Mutations in a minibinder designed against quinol monooxygenase YgiN

The target is quinol monooxygenase YgiN from Solirubrobacterales.

Target sequence: MSEVVVVGSFKAEPGKEAEGLEAFKALVAPTHAEDGCILYSLHQGVDDPSRLTFIERWESREALDAHLKTPHVASVLERAQELFGDSGDITVYEAVPGGETRKGSLAAHAGSAG

Starting binder sequence: SRRLSRRERRAAHREFLALYRKVWEDPEGFTDEDLEQIARLIGGGIWLWFIYHITRILRKNISNPRQRRRLAELEREAREAIRRRRRRRR

Backbone model:
Amino acid sequence: MSEVVVVGSFKAEPGKEAEGLEAFKALVAPTHAEDGCILYSLHQGVDDPSRLTFIERWESREALDAHLKTPHVASVLERAQELFGDSGDITVYEAVPGGETRKGSLAAHAGSAG
Amino acid sequence: SRRLSRRERRAAHREFLALYRKVWEDPEGFTDEDLEQIARLIGGGIWLWFIYHITRILRKNISNPRQRRRLAELEREAREAIRRRRRRRR
């Protein structure tokens, strides 16, 4: 089925910025090991270090669903209220084609030779 | 008022986590009371996107038609609550 793009943005509670970042960093390697994970990339706001944003690509909606069932996601959720309150805003997208493929598609960047 | 205290929010999040774990461990074991707890968490604004997600998963895994219909209602309620939150945040 078609690939999905996810943008999930969170804001660490005051005083929880470092702890929130470390919790999210700990998700990265286990998530890269999941079947169907194409891209899972953590970003921190340049002008707001409390703003943490994941940009993700999954092979399918089913792969995203499976990710959300994993123990590593569940483990972070146990602390998420303390770290991020209710700030989470997650949106699932499909890519809109246009322009030069290299510049207009996350897929082109994932295809780079290692 | 409709605002939850800090203590009430912590309790609601523990309830959310218990339901979240049950989705993976025993989805067919969801009771009508569990479904009404989901409704209460939606009303309290607790983890709306994740609640929306688990209602979709549960609807695919629960065989009881009455519960499936209730989950479809809860899915719509969660989606609408997400839209209202986004409008308030600009």
């Amino acid at each position: 089925m078609s690939e999905v793009v996810v943008v999930g943005s969170f804001k660490a509670e005051p005083g929880k910025e470092a702890e929130g970042l470390e919790a999210f960093k700990a998700l990265v390697a286990p998530t890269h090991a999941e079947d169907g994970c194409i891209l899972y990339s953590l970003h921190q706001g340049v002008d707001d270090p409390s703003r943490l944003t994941f940009i993700e690509r999954w092979e399918s909606r089913e792969a995203l669903d499976a990710h959300l069932k994993t123990p590593h996601v569940a483990s972070v959720l146990e602390r998420a209220q303390e770290l991020f309150g209710d700030s989470g805003d997650i949106t699932v997208y499909e890519a809109v084609p246009g322009g030069e493929t290299r510049k207009g598609s996350l897929a082109a960047h994932a295809g780079s030779a290692g | 008022s409709r605002r939850l205290s800090r203590r009430e929010r912590r309790a609601a999040h523990r309830e959310f986590l218990a339901l979240y774990r049950k989705v993976w461990e025993d989805p067919e074991g969801f009771t009508d009371e569990d479904l009404e707890q989901i409704a209460r968490l939606i009303g309290g604004g607790i983890w709306l996107w994740f609640i929306y997600h688990i209602t979709r998963i549960l609807r695919k895994n629960i065989s009881n038609p009455r519960q499936r219909r209730r989950l479809a209602e809860l899915e719509r309620e969660a989606r609408e609550a997400i839209r209202r939150r986004r409008r308030r945040r600009r």

All structures and binding effects described here are computed predictions, not experimental measurements.

Step 1. W49F and I57P alter the binder's third helix, where Trp49 rests against target Leu68, Ile90 and Val92, and Ile57 has no lasting contact. The pair ranks worse than the starting design, which remains the baseline. Phe49 lies against target Gly88 and Asp89 instead. Lost hydrophobic packing, a proline straining the helix, or both could be responsible.

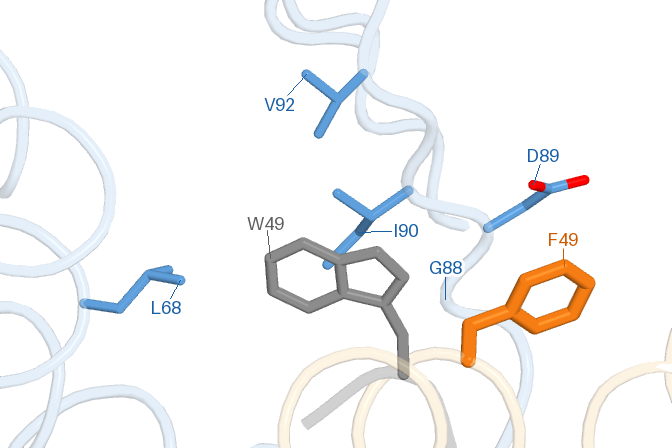
W49F, with the old side chain in gray, the new in orange, and target Leu68, Gly88, Asp89, Ile90 and Val92 in blue. Each close-up shows one of several predicted models, with close polar atoms joined by dashes; the text follows the consensus of the predictions, so the two can differ.

Step 2. W47M replaces a loop tryptophan that touches target Ala80. The mutation is predicted to boost binding greatly and enters the baseline. Met47 keeps that contact and adds a backbone hydrogen bond to target Asp86, perhaps because a slimmer, flexible side chain lets the loop settle against the target.

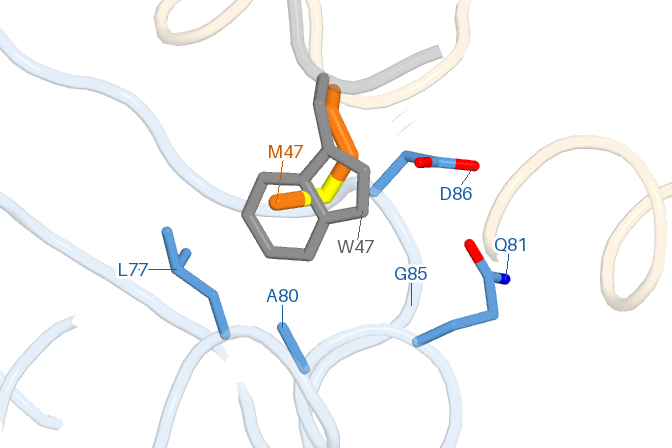
W47M beside target Ala80, Gln81 and Asp86.

Step 3. H13L changes a first-helix histidine that touches target Gln81 and hydrogen-bonds to the Leu77 backbone, while I57K changes an isoleucine now resting on target Asp65. The design ranks far worse. Lys57 forms a salt bridge with Asp65, but Leu13 keeps only the Gln81 contact, and binder Met47 loses its bond to Asp86. The new charge pair apparently cannot offset these losses.

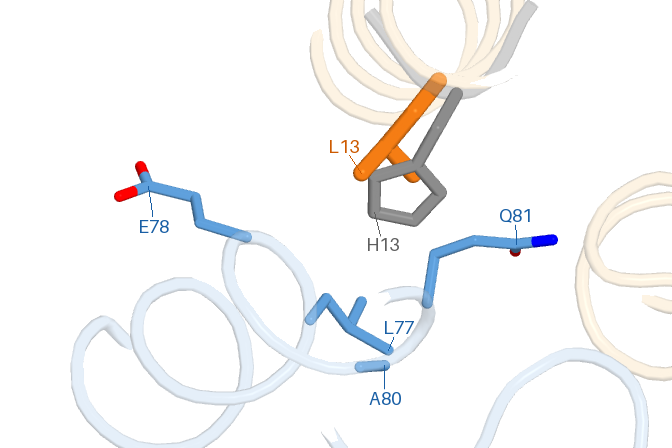
H13L near target Leu77 and Gln81.

Step 4. W49M removes an indole that, in this baseline, contacts target Leu68 and Ile90 and hydrogen-bonds to the Ile90 backbone. It is predicted to weaken binding. Met49 touches target Asp89 and Ile90 but gives up Leu68 and the hydrogen bond. Its side chain's inability to donate that bond is a plausible cause.

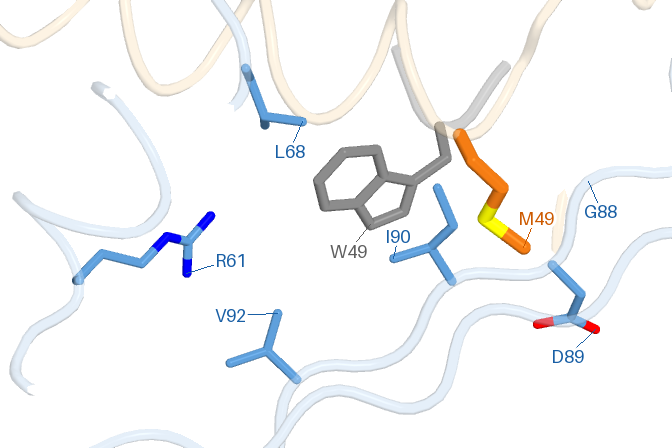
W49M among target Leu68, Asp89 and Ile90.

Step 5. W24A shrinks a first-helix tryptophan lying against target Lys69, and W49T replaces the one at target Leu68 and Ile90. Together they rank better, and both join the baseline. Ala24 still touches Lys69, while Thr49 lies along target Gly88 to Ile90 and preserves the backbone hydrogen bond. Binder His53 also bonds to the Ile90 backbone, and binder Phe16 and Phe50 reach target Leu77 and Phe10, respectively. A small polar residue may fit this strand more closely, though neither mutation is tested alone.

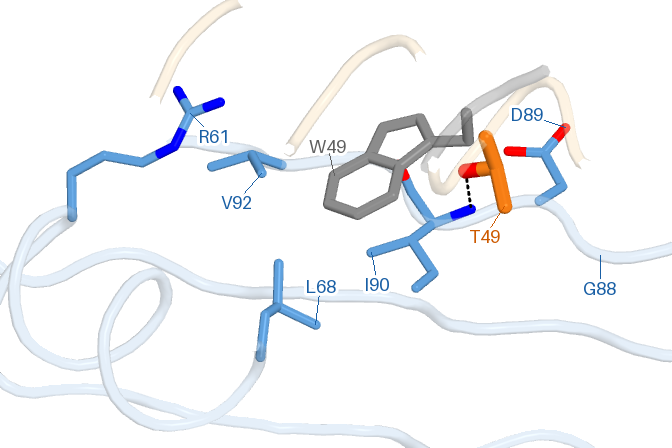
W49T alongside target Leu68, Gly88, Asp89 and Ile90.

Step 6. M47Y changes the loop residue bonded to target Asp86. H53R replaces a third-helix histidine that touches target Leu68 and Ile90 and hydrogen-bonds to Arg61 and the Ile90 backbone. The combination is predicted to be strongly deleterious. Tyr47 bonds to target Gln81 instead, and Arg53 contacts target Leu64 and Leu68 without either of histidine's bonds. Those losses, and added positive charge near Arg61, may explain the decline.

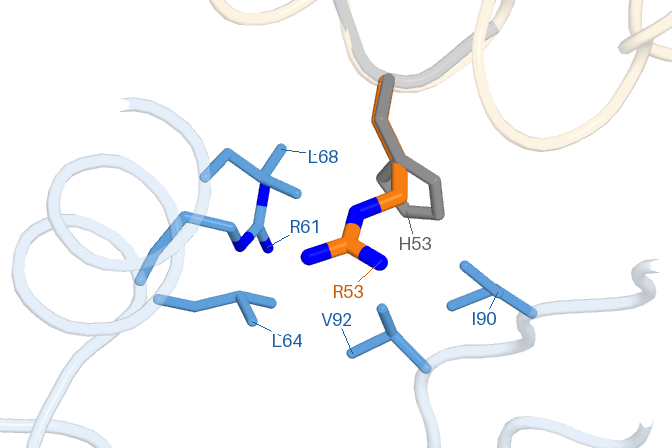
H53R near target Arg61, Leu64, Leu68 and Ile90.

Step 7. E33R alters a second-helix residue with no stable target contact, while R85A removes a fourth-helix arginine that hydrogen-bonds to the backbone of target Asp86 and Gly88. This design ranks worse. Neither new residue engages the target, so the lost grip on that loop seems the likelier cause.

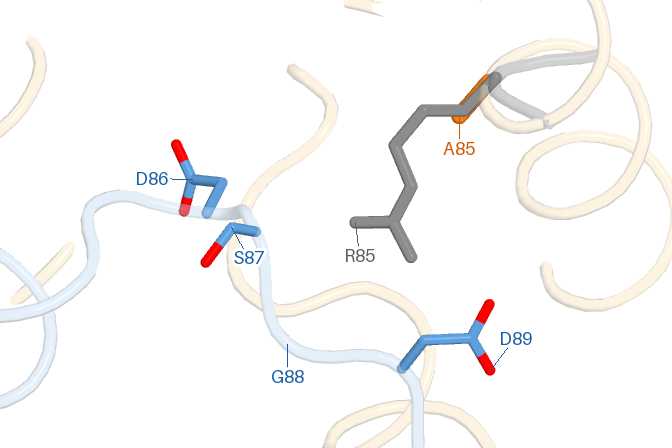
R85A beside target residues Asp86 to Asp89.

Step 8. R21D reverses a first-helix charge paired with target Glu78. R56F replaces a third-helix arginine that forms a salt bridge with target Asp65 and lies against target Arg61 despite their shared charge. Predicted binding diminishes sharply. Asp21 has no partner, and Phe56 retains only the Arg61 contact. Losing two salt bridges probably outweighs any relief from repulsion.

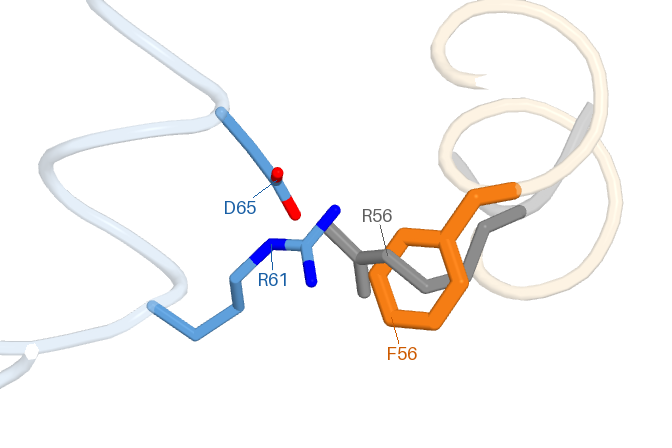
R56F with target Arg61 and Asp65.

Step 9. M47E and R85M change two residues hydrogen-bonded to target Asp86, the arginine also bonding to Gly88. The result ranks far worse. Glu47 only grazes target Ala80, Gln81 and Gly85, and Met85 merely brushes Gly88 and Asp89. Both anchors on the loop are gone, and the acidic surroundings may also disfavor glutamate.

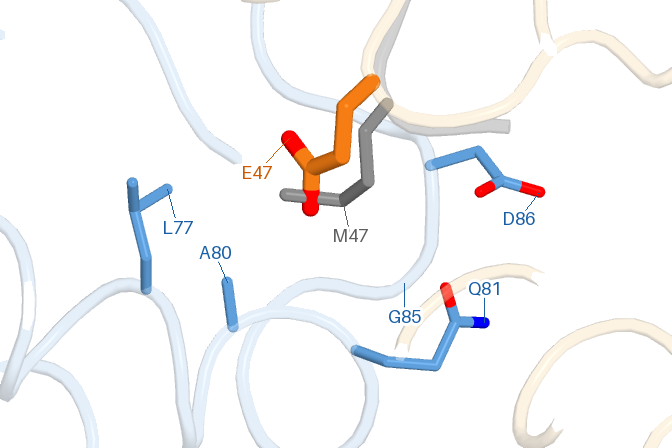
M47E near target Ala80, Gln81, Gly85 and Asp86.

Step 10. R56Q replaces the arginine at target Arg61 and Asp65, and R89H replaces a fourth-helix arginine that pairs with target Asp89 and bonds to the Ser87 backbone. The mutations are predicted to weaken binding greatly. Gln56 scarcely reaches Arg61, and binder His89 makes no lasting contact, again suggesting that the target's carboxylates favor long, positive partners.

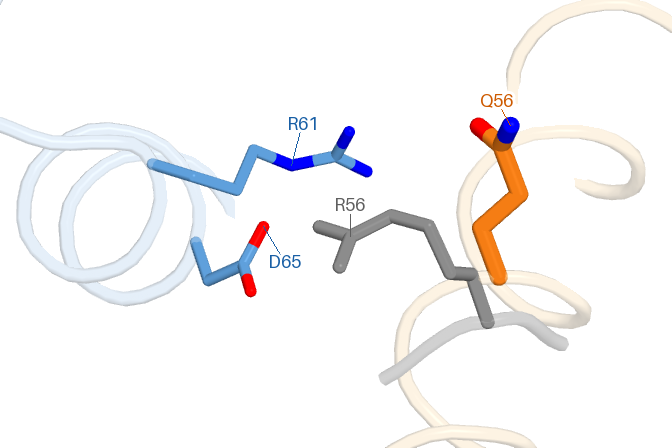
R56Q beside target Arg61 and Asp65.

Step 11. T49N changes the threonine along target Gly88 to Ile90, and H53W enlarges the histidine among target Arg61, Leu68 and Ile90. The pair is predicted to be roughly neutral and is not kept. Asn49 hydrogen-bonds to the Gly88 and Ile90 backbone, while Trp53 bonds to target Asp65 and touches Leu68 and Lys69. These gains may balance the losses, which include salt bridges from binder Arg56 and Lys60.

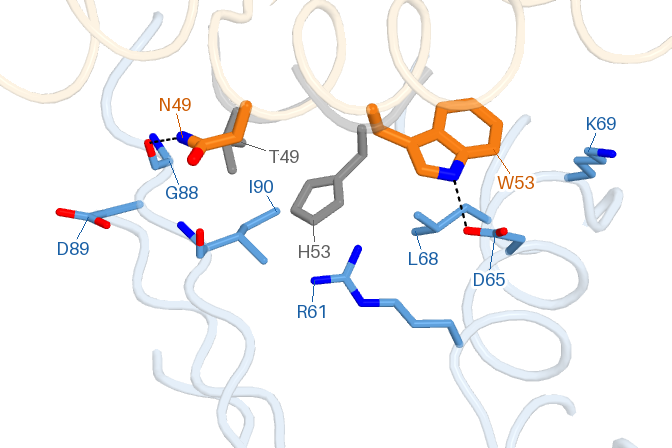
T49N and H53W among target Asp65, Leu68, Lys69, Gly88 and Ile90.

Step 12. R56M and K60M neutralize two third-helix residues that both pair with target Asp65, the lysine also reaching Glu62. The design ranks far worse. Met56 and Met60 make only glancing contact with target Arg61 and Asp65, respectively, and binder Thr49 loses its bond to Ile90. Length without charge appears insufficient at this acidic patch.

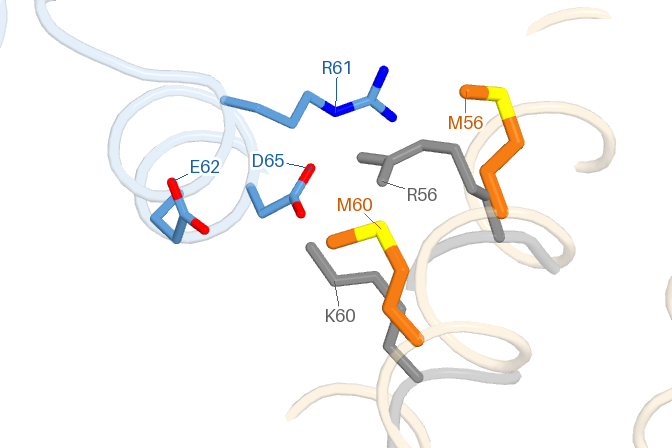
R56M and K60M near target Arg61, Glu62 and Asp65.

Step 13. R21I replaces the partner of target Glu78, and A24S adds a hydroxyl to the residue touching target Lys69. They are predicted to diminish binding substantially. Ser24 still meets Lys69, whereas Ile21 has no stable contact. As in step 8, the missing Glu78 salt bridge is a likely contributor, though it is not isolated.

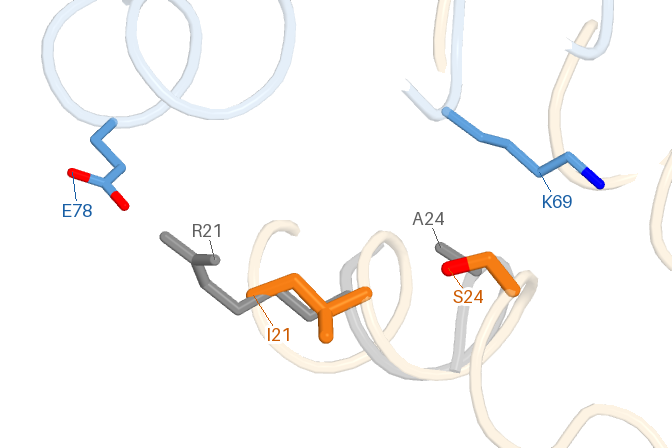
R21I and A24S with target Lys69 and Glu78.

Step 14. R56M returns alongside K60R, again changing the residues that pair with target Asp65 and Glu62. This version ranks worse than the baseline. Met56 rests on target Arg61, and Arg60 pairs with Asp65 but sits near Arg61's positive charge; binder Arg21 also loses its salt bridge. Keeping one bridge to Asp65 may explain the smaller penalty than in step 12.

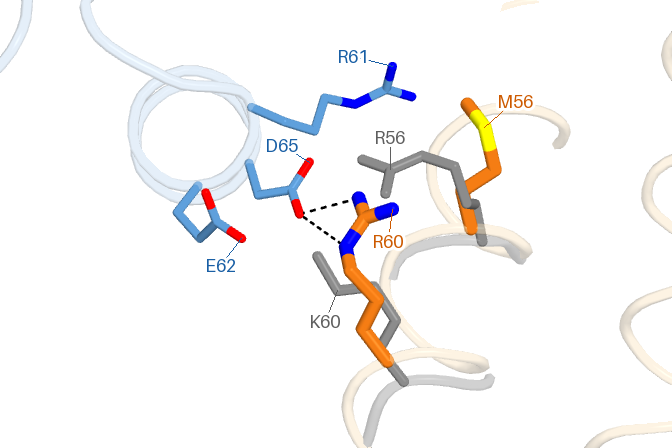
R56M and K60R beside target Arg61, Glu62 and Asp65.

Step 15. H53L replaces the histidine that hydrogen-bonds to target Arg61 and the Ile90 backbone. The mutation is predicted to be deleterious. Leu53 preserves packing against target Leu68 and Ile90 but makes neither bond, and binder Arg56 loses its bridge to Asp65. With steps 6 and 11, this suggests that the site prefers a ring that can both pack and hydrogen-bond.

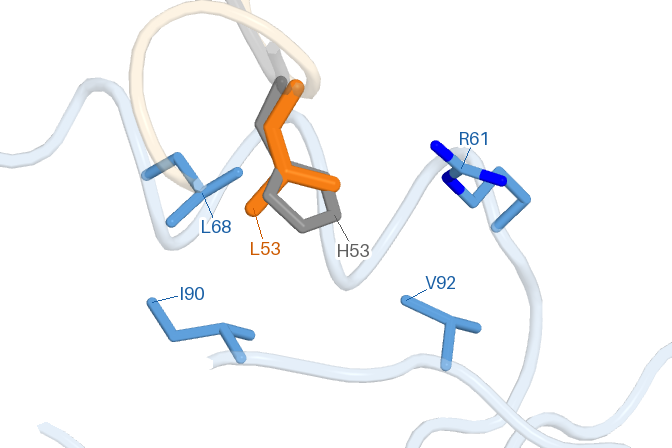
H53L among target Arg61, Leu68 and Ile90.

Step 16. N61E puts an acid at a third-helix position with no persistent target contact. It ranks about the same, and the baseline stands. Glu61 forms a salt bridge with target Lys69, whose benefit may be cancelled by the cost of drawing both charges out of water.

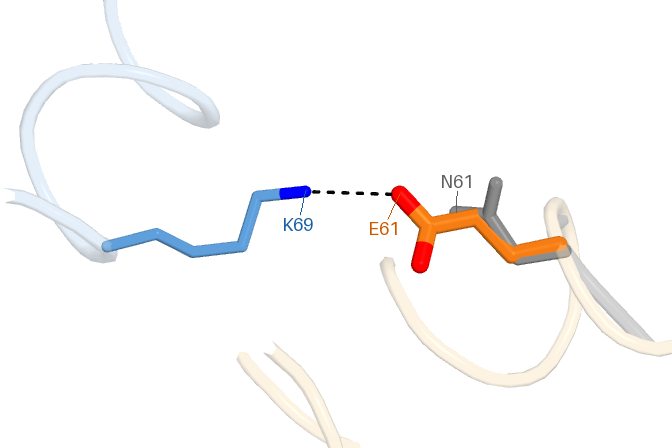
N61E with target Lys69.

Step 17. F50Y adds a hydroxyl to the third-helix ring lying against target Phe10, Leu77 and Ile90, and R85E reverses the charge of the residue bonded to target Asp86 and Gly88. Binding is predicted to weaken. Tyr50 keeps the same neighbors, while Glu85 loses hold of the loop. The resemblance to step 7 points toward position 85, without clearing the tyrosine.

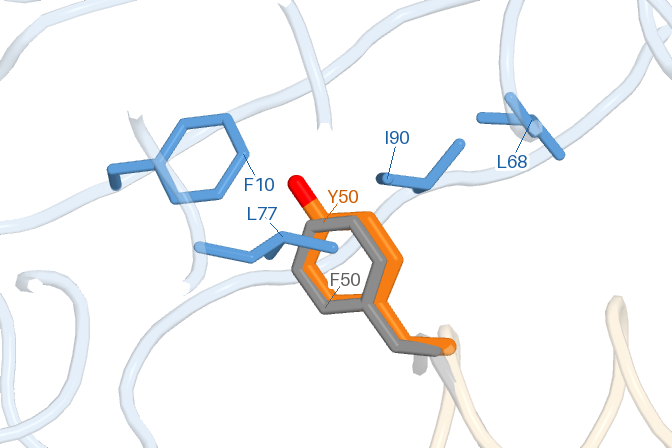
F50Y among target Phe10, Leu68, Leu77 and Ile90.

Step 18. P27A changes a loop proline with no lasting target contact, and F50M replaces the ring at target Phe10, Leu77 and Ile90. The pair is predicted to be beneficial and is kept. Met50 contacts target Leu68 and Leu77. Ala27 has no partner, but neighboring Asp26 gains a salt bridge with target Lys69, and binder Tyr20 and Met47 reach target Ala74 and Ala80, respectively. A freer loop, a more adaptable hydrophobic side chain, or both may account for the gain.

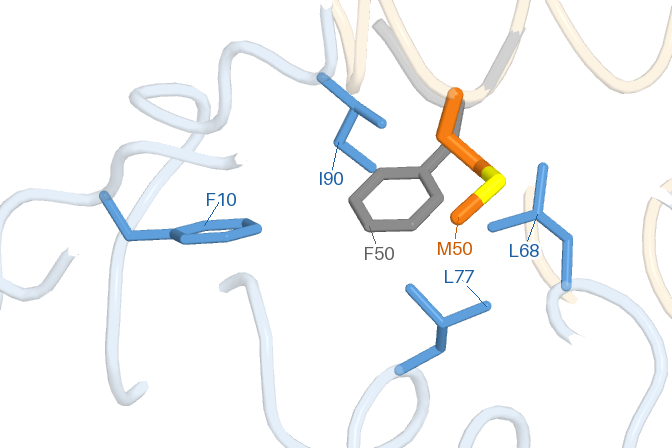
F50M among target Phe10, Leu68, Leu77 and Ile90.

The best design carries W24A, P27A, W47M, W49T and F50M. It ranks far better than the start, and its interface is predicted with confidence.

Final binder sequence: SRRLSRRERRAAHREFLALYRKVAEDAEGFTDEDLEQIARLIGGGIMLTMIYHITRILRKNISNPRQRRRLAELEREAREAIRRRRRRRR

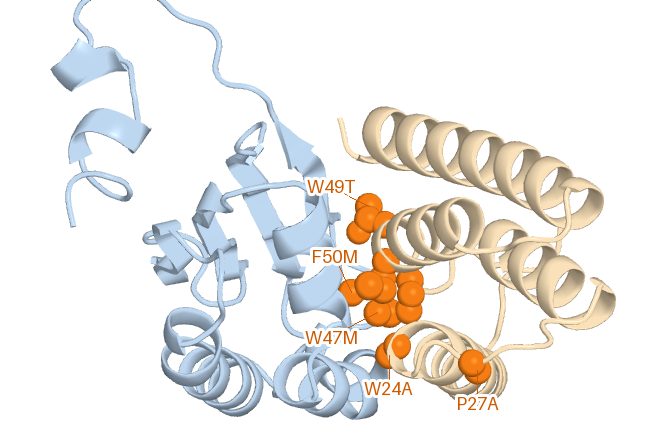
The final complex, with the target in pale blue, the binder in pale orange, and side chains that differ from the start as orange spheres.

The predictions favor a binder that covers target Leu68, Leu77 and Ile90 while hydrogen-bonding to the nearby backbone. Binder Phe16, Leu17, Tyr20 and Met50 supply hydrophobic packing, with His13 bonding to the Leu77 backbone. Flexible methionine at binder position 47 gives the clearest single gain. Position 49 appears to suit a small hydrogen-bond donor such as threonine, and position 53 a hydrogen-bonding ring such as histidine.

Around this center, the predictions favor positive binder residues: Arg21 for target Glu78, Arg56 and Lys60 for target Asp65 and Glu62, and Arg85 and the unmutated Arg86 for the target stretch from Asp86 to Thr91. Every step that removes a positive charge at 21, 56, 60 or 85 ranks worse or far worse, although each involves two mutations. New salt bridges from positions 57 or 61 bring no predicted improvement in the designs tried. The changes to avoid are those that strip away the existing charge pairs or give up hydrogen bonds to the target backbone for packing alone.